How does a binder grip a surface where small, greasy side chains lie among charged ones? It must cover the nonpolar patches without burying a charge that has no partner. That is the problem posed by a largely helical site on NifW, a nitrogenase-stabilizing protein from Amycolatopsis.

The target sequence: MAAALKTTSASSPSSPPRAAAVVRAFTTTPSGGYQHPVLAAASALATANRTRAQVHRVLGDPDADAHAITAAIRAQQRGDAACAALIDRIDRWGAVELPQRRTGVLHTESLGQLIERLVIVWMRGQLLAEDRHEPADPQVRLAARQLGELARAYDDLVTDLLLGRRQLPVFQTSAGPDGMA

The starting design, a 94-residue minibinder that meets it with two helices: EEEEEEEEEKEEEKEEEKAELIEELREALQELEEFIVALRAMAGGGSGGDSDDDDDDDDDDEDYDEEMERYIKFMLLVMEELMEEIRERLERLR

Co-folded model of the target and the binder:
Amino acid sequence: MAAALKTTSASSPSSPPRAAAVVRAFTTTPSGGYQHPVLAAASALATANRTRAQVHRVLGDPDADAHAITAAIRAQQRGDAACAALIDRIDRWGAVELPQRRTGVLHTESLGQLIERLVIVWMRGQLLAEDRHEPADPQVRLAARQLGELARAYDDLVTDLLLGRRQLPVFQTSAGPDGMA
Amino acid sequence: EEEEEEEEEKEEEKEEEKAELIEELREALQELEEFIVALRAMAGGGSGGDSDDDDDDDDDDEDYDEEMERYIKFMLLVMEELMEEIRERLERLR
Repeated sequence: MAAALKTTSASSPSSPPRAAAVVRAFTTTPSGGYQHPVLAAASALATANRTRAQVHRVLGDPDADAHAITAAIRAQQRGDAACAALIDRIDRWGAVELPQRRTGVLHTESLGQLIERLVIVWMRGQLLAEDRHEPADPQVRLAARQLGELARAYDDLVTDLLLGRRQLPVFQTSAGPDGMA
Repeated sequence: EEEEEEEEEKEEEKEEEKAELIEELREALQELEEFIVALRAMAGGGSGGDSDDDDDDDDDDEDYDEEMERYIKFMLLVMEELMEEIRERLERLR
């Protein structure tokens, strides 16, 4: 009954996976073979964000009692920390494996932040599709287009990174030396 | 003389990078096509199943998880958008 789709490993281990492979990773269980580290983190990010959505439902339930709300707040904090750690793992991978040429145009977000945005937009679209019965629902179609546009931008960035036309900012961490996040 | 050699080397590097990118995009397109076929098979479309030769027109009444079906349709929409982007990119690199 669980219709888990098999996925193949992404491209070479030293290049970022393309958006299509990243989005496929949101919904698939690793097949047990080698998996690109960015894809593994993206899959974990998708799982963490599904949990955050469930936590959000509890926090929005007007009948939830104080214990349920307190537990949900703590689950939210744990989920936020888990997502930050996964973003950091992606960014550490990028710091090691991506070209370090400083001649390209500086991009505004880190690779991990962009992948989390893909997860969030995908999850919104999936929740809308689960909530609506009609495949032609305009909101579901819009969500798919929004994800496609973001995926196109991500692929353009990957192309530019590999060609040296762009570079990523220095690590964004929620807890730098001065950070108290 | 030296300028001409440097320009030739830069042009060769550019052509190699472009060829590598084109190859990566073609591989991504092929992977997407395979994934779309798998998604359509899971959705129970007429060509569904891995049946040997009795993929008959019987009853698409297999017990689809209704949530799974809507999920697959959303993923198909997304994958079609991604394929179109890759095709457009390949045309520009052509």

All structures here are computed, and each gain or loss in binding is a model's assessment of the interface, never a measurement. Every change is made to the best binder so far, the working design, and judged against it.

What happens if we change Phe35 to Met and Phe74 to Tyr? Phe35, on the first helix, rests against the target's Arg24. Phe74, on the second, sits among the target's Trp122, Gly125, Gln126, Ala129, Ala143 and Ala144.

Prediction: Binding is reduced, and the model cannot place the binder reliably. A hydroxyl may suit that mostly nonpolar pocket poorly, but losing the ring at 35 could also be responsible.

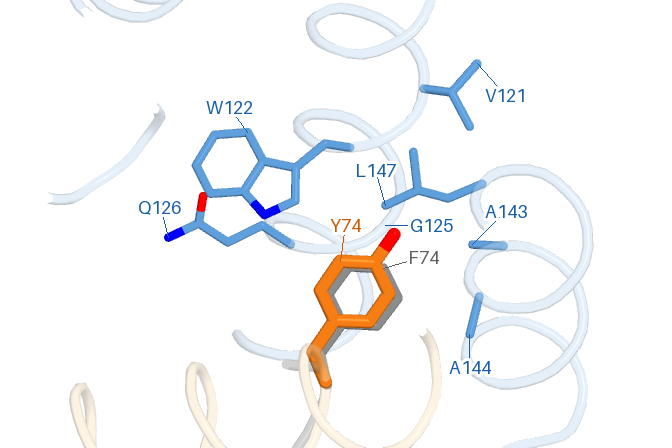
Phe74 to Tyr near the target's Trp122, Gly125 and Ala144, with the old side chain gray, the new one orange and target residues blue. Only one of the repeated predictions is pictured each time, with dashes for its possible hydrogen bonds; a bond that most other predictions lack is treated as absent in the text.

Suppose we change Phe74 to Thr and Glu81 to Ser? Phe74 occupies its pocket, while Glu81, further along the helix, leans on the target's Arg145.

Prediction: The pair reduces predicted binding and leaves the placement uncertain. Both replacements are shorter and probably cover less surface, though their effects cannot be separated.

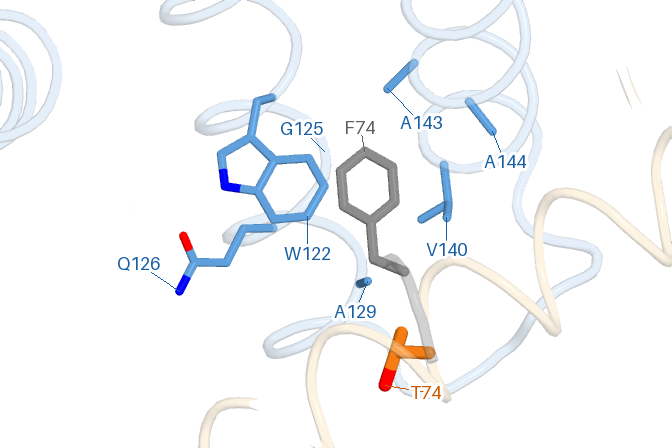
Phe74 to Thr, with the target's Trp122, Gly125, Ala143 and Ala144.

What about Met75 to Asp? This second-helix methionine lies against the target's Val23 and Thr27.

Prediction: Binding is improved, and Asp75 enters the working design. It forms hydrogen bonds with the target's Trp122 and Gln126, and the backbone of the binder's Tyr71 now bonds to Gln126 too. Indole and amide NH groups are good partners for a carboxylate, which likely outweighs the nonpolar contact given up.

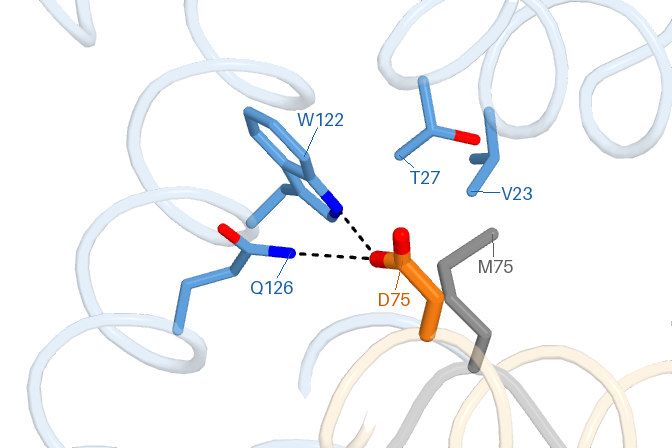
Met75 to Asp, with the target's Val23, Thr27, Trp122 and Gln126.

Next door, what does Phe74 to Glu do? The ring currently touches the target's Trp122, Gly125, Gln126, Ala143, Ala144 and Leu147.

Prediction: Binding is greatly reduced, and no dependable arrangement emerges. The likely costs are losing the ring and pushing a charge into nonpolar surroundings. Neighboring positions can need very different chemistry.

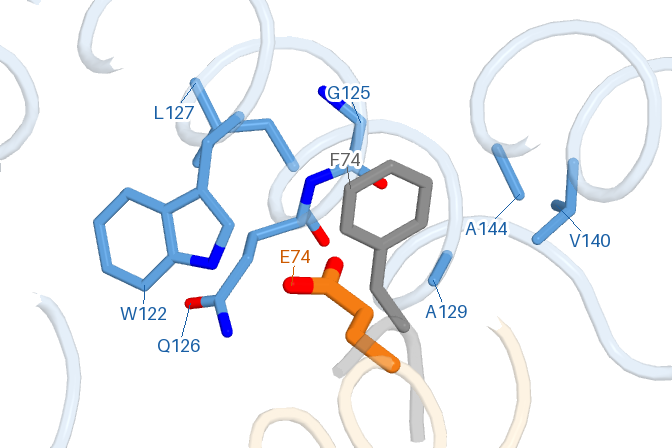
Phe74 to Glu, laid onto the earlier design's pose, near the target's Trp122, Gly125 and Ala144.

How does Tyr71 to Phe fare? This second-helix residue bonds to the target's Gln126 through its backbone.

Prediction: Binding is essentially unchanged, so Tyr71 stays. Phenylalanine makes the same backbone bond, suggesting that the hydroxyl contributes little here.

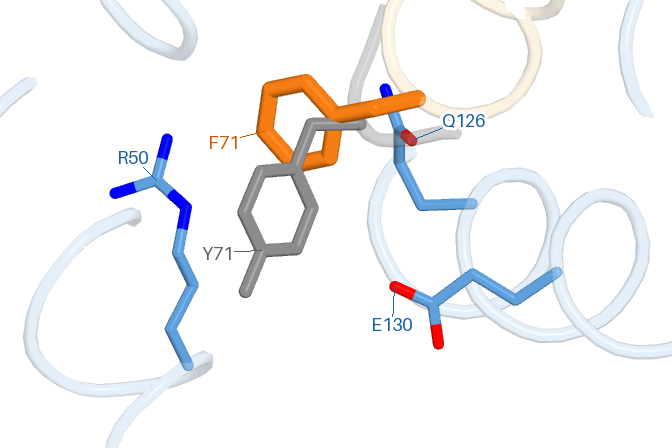
Tyr71 to Phe, with the target's Arg50, Gln126 and Glu130.

Now consider Glu31 to Met with Leu82 to Phe. On the first helix, Glu31 forms a salt bridge with the target's Arg24; on the second, Leu82 touches the target's Ala20. What follows?

Prediction: Together they reduce predicted binding. Phe82 reaches the target's Ala20, Val23, Gly148 and Ala151, but Met31 only grazes Ala10, and the binder's Met79 leaves Arg24. The broken salt bridge may outweigh the wider contact, though neither change is tested alone.

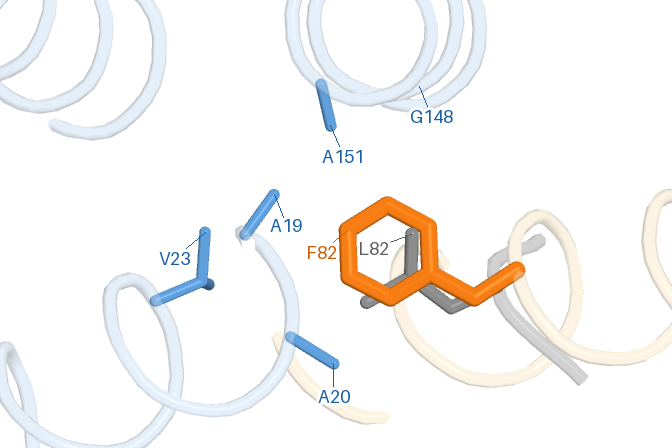
Leu82 to Phe, with the target's Ala19, Ala20, Val23, Gly148 and Ala151.

And Phe35 to Tyr with Phe74 to Ala? The first ring lies against the target's Arg24, and the second occupies the pocket by Gly125.

Prediction: Binding is sharply reduced, with no trustworthy placement. Alanine would leave the pocket mostly empty, a plausible cause, although Tyr35 may contribute.

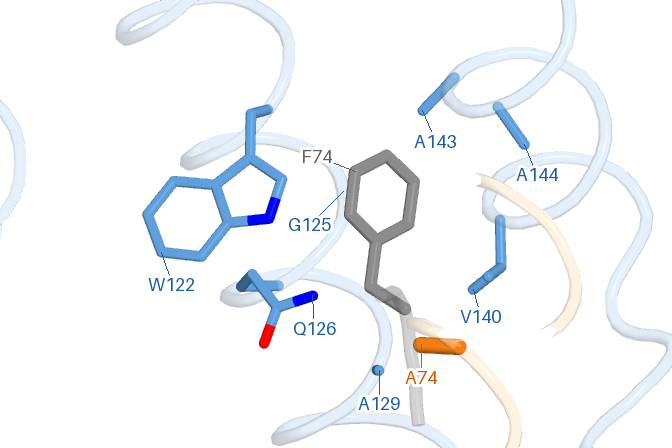
Phe74 to Ala, with the target's Trp122, Gly125, Ala143 and Ala144.

What if we take Glu31 to Asp and Asp75 to Asn? Glu31 pairs with the target's Arg24, and Asp75 bonds to its Trp122 and Gln126.

Prediction: Binding comes out about unchanged, and neither change is kept. Asp31 merely brushes the target's Ala10 and Arg24, while Asn75 keeps both hydrogen-bond partners and adds contact with Thr27. Position 75 seems to need hydrogen bonding more than charge.

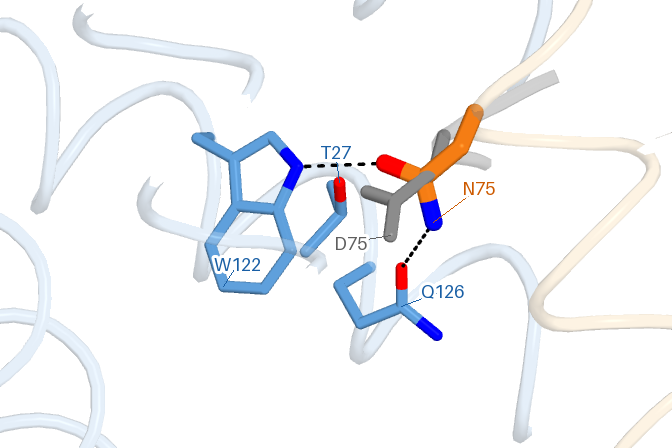
Asp75 to Asn, with the target's Thr27, Trp122 and Gln126.

Where does Phe74 to Met lead? The ring being replaced spans the pocket from the target's Trp122 to Leu147.

Prediction: Binding is strongly reduced, and the model finds no convincing fit. Methionine is nonpolar and fairly large, so greasiness alone appears insufficient. A flat, rigid ring probably lies better over glycine and alanines.

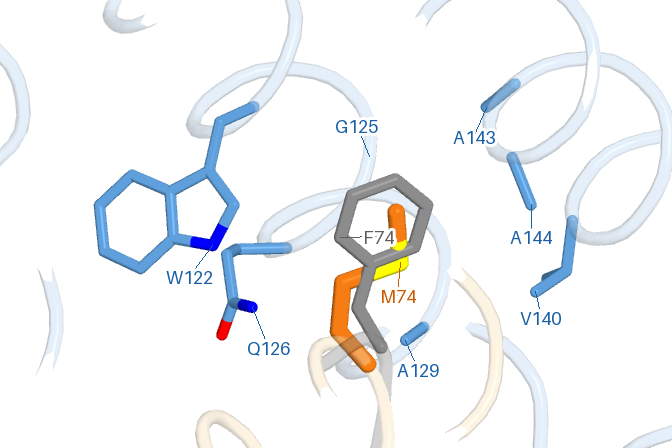
Phe74 to Met, with the target's Trp122, Gly125, Ala143 and Ala144.

What do you expect from Glu67 to Lys? This second-helix glutamate has no steady contact with the target.

Prediction: The swap improves predicted binding, and Lys67 joins the working design. It lies against the target's Glu130, while the binder's Arg70 gains contact with Ala129, and Tyr71 with Gln126 and Glu130. No salt bridge appears, but replacing a negative charge with a positive one near Glu130 plausibly helps this end settle.

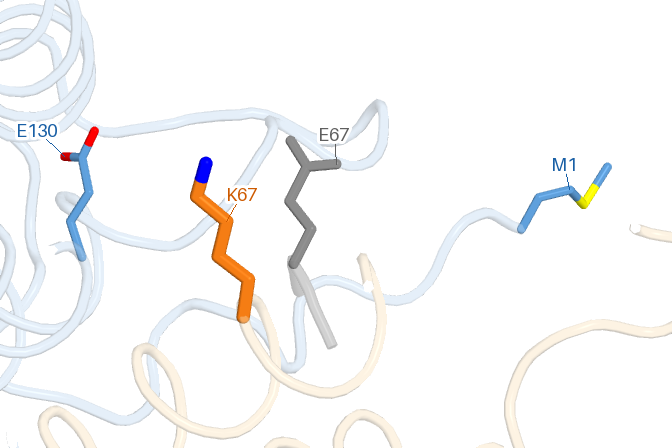
Glu67 to Lys, with the target's Met1 and Glu130.

What does Glu31 to Asp do by itself? Glu31 still forms its salt bridge with the target's Arg24.

Prediction: Binding is reduced. Asp31 only skims the target's Arg18, and the binder's Arg89 comes near the like-charged Arg152. Aspartate seems too short to hold the bridge. Its earlier pairing with Asn75 was neutral, so that partner or the different background may have masked the cost.

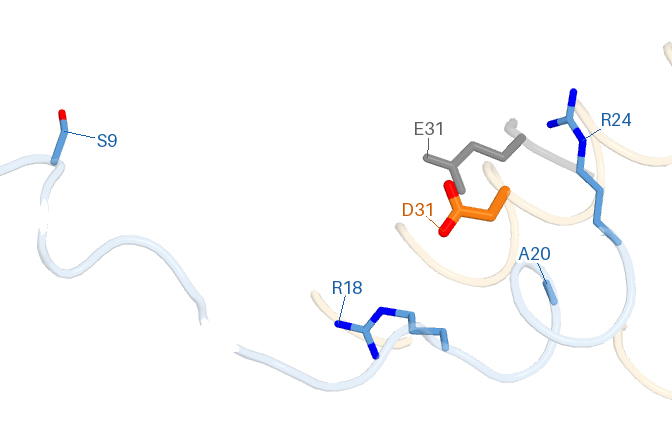
Glu31 to Asp, with the target's Ser9, Arg18, Ala20 and Arg24.

How about Glu81 to Thr? The glutamate lies along the target's Ala144 and Arg145.

Prediction: Here predicted binding is greatly reduced. Thr81 makes only glancing contact with the target's Ala144 and Gly148. The binder's Glu31 loses its bridge to Arg24, although Glu17 gains one to Arg165. Threonine's shorter reach and weaker helix preference may both matter; the contacts alone hardly explain so large a drop.

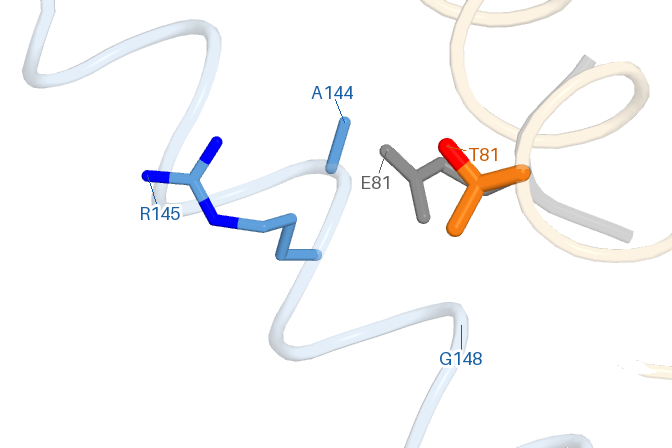
Glu81 to Thr, with the target's Ala144, Arg145 and Gly148.

Suppose we combine Tyr71 to Phe with Phe74 to Met? Tyr71 now touches the target's Gln126 and Glu130, and Phe74 its Trp122, Gly125, Ala143 and Ala144.

Prediction: Binding is much reduced, and the binder shifts. Phe71 keeps only Gln126, and Met74 only Gly125 and Ala144. Given how each change behaved alone, Met74 is the likelier cause.

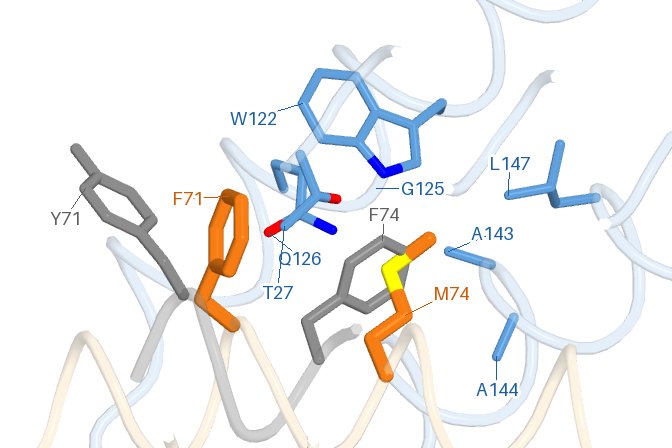
Tyr71 to Phe and Phe74 to Met, with the target's Trp122, Gly125, Gln126 and Ala144.

What comes of Glu27 to Gln with Phe74 to Lys? Glu27, on the first helix, just brushes the target's Ala10, while Phe74 sits in its pocket.

Prediction: Binding is heavily reduced, and the binder's position becomes uncertain. A flexible, charged lysine probably substitutes poorly for the ring, though Gln27 is not tested separately.

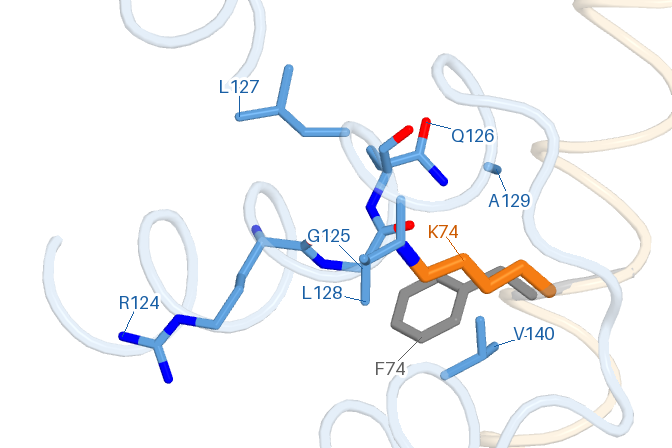
Phe74 to Lys, with the target's Gly125, Gln126, Ala129 and Val140.

And if we change Leu32 to Tyr and Tyr71 to Lys? Leu32, on the first helix, touches the target's Ala20, and Tyr71 its Gln126 and Glu130.

Prediction: This step improves predicted binding, and both changes are kept. Tyr32 retains Ala20 and adds a hydrogen bond to the target's Asp155. Lys71 retains both neighbors and bonds to Gln126 through its backbone. The binder shifts, bringing its Phe35 onto Ala20 and Val23, while Glu31 trades Arg24 for Arg18. The new hydrogen bonds and the added positive charge near Glu130 may each help, but we cannot divide the credit.

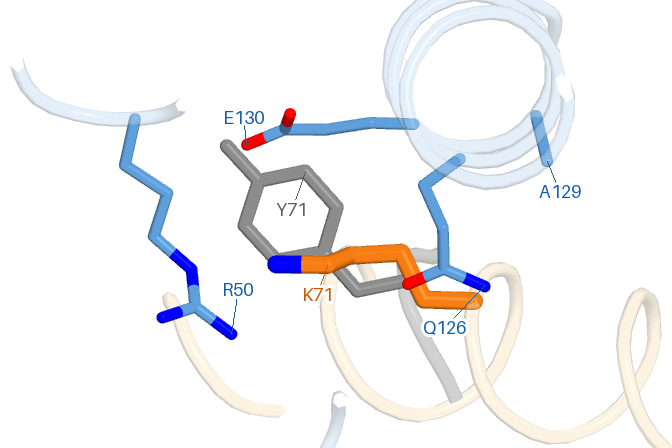
Tyr71 to Lys, with the target's Arg50, Gln126, Ala129 and Glu130.

The best design overall therefore carries Tyr32, Lys67, Lys71 and Asp75. Its interface is confidently modelled, and its predicted binding is greatly improved over the start.

Its sequence: EEEEEEEEEKEEEKEEEKAELIEELREALQEYEEFIVALRAMAGGGSGGDSDDDDDDDDDDEDYDEKMERKIKFDLLVMEELMEEIRERLERLR

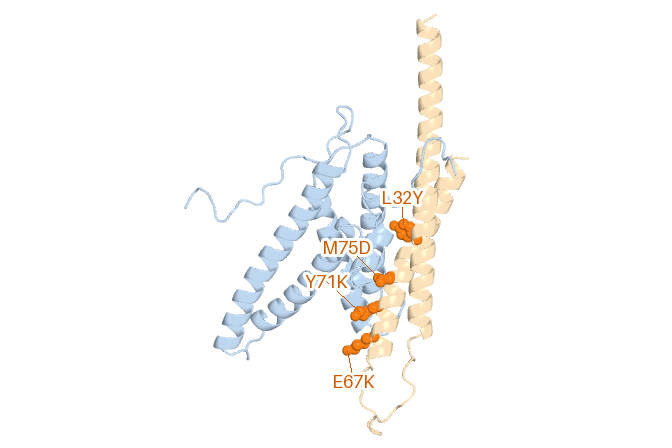
The final complex, with the target pale blue, the binder pale orange and side chains that differ from the start as orange spheres.

So what does this target want from a binder? The predictions favor phenylalanine at 74, over the target's Gly125, Ala143 and Ala144, with the binder's Phe35, Val78 and Met79 covering other nonpolar surface. They favor a short hydrogen-bonding residue at 75, aspartate or apparently asparagine, facing Trp122 and Gln126. Near the target's Glu130 they favor lysine at 67, while Lys71 and Tyr32, which reaches Asp155, are supported only as a pair. Glutamate is preferred at 31 and 81, where its length seems to reach the target's arginines. The things to avoid are shortening those glutamates, leaving an acid at 67, and replacing the ring at 74, where every variant tried reduces predicted binding.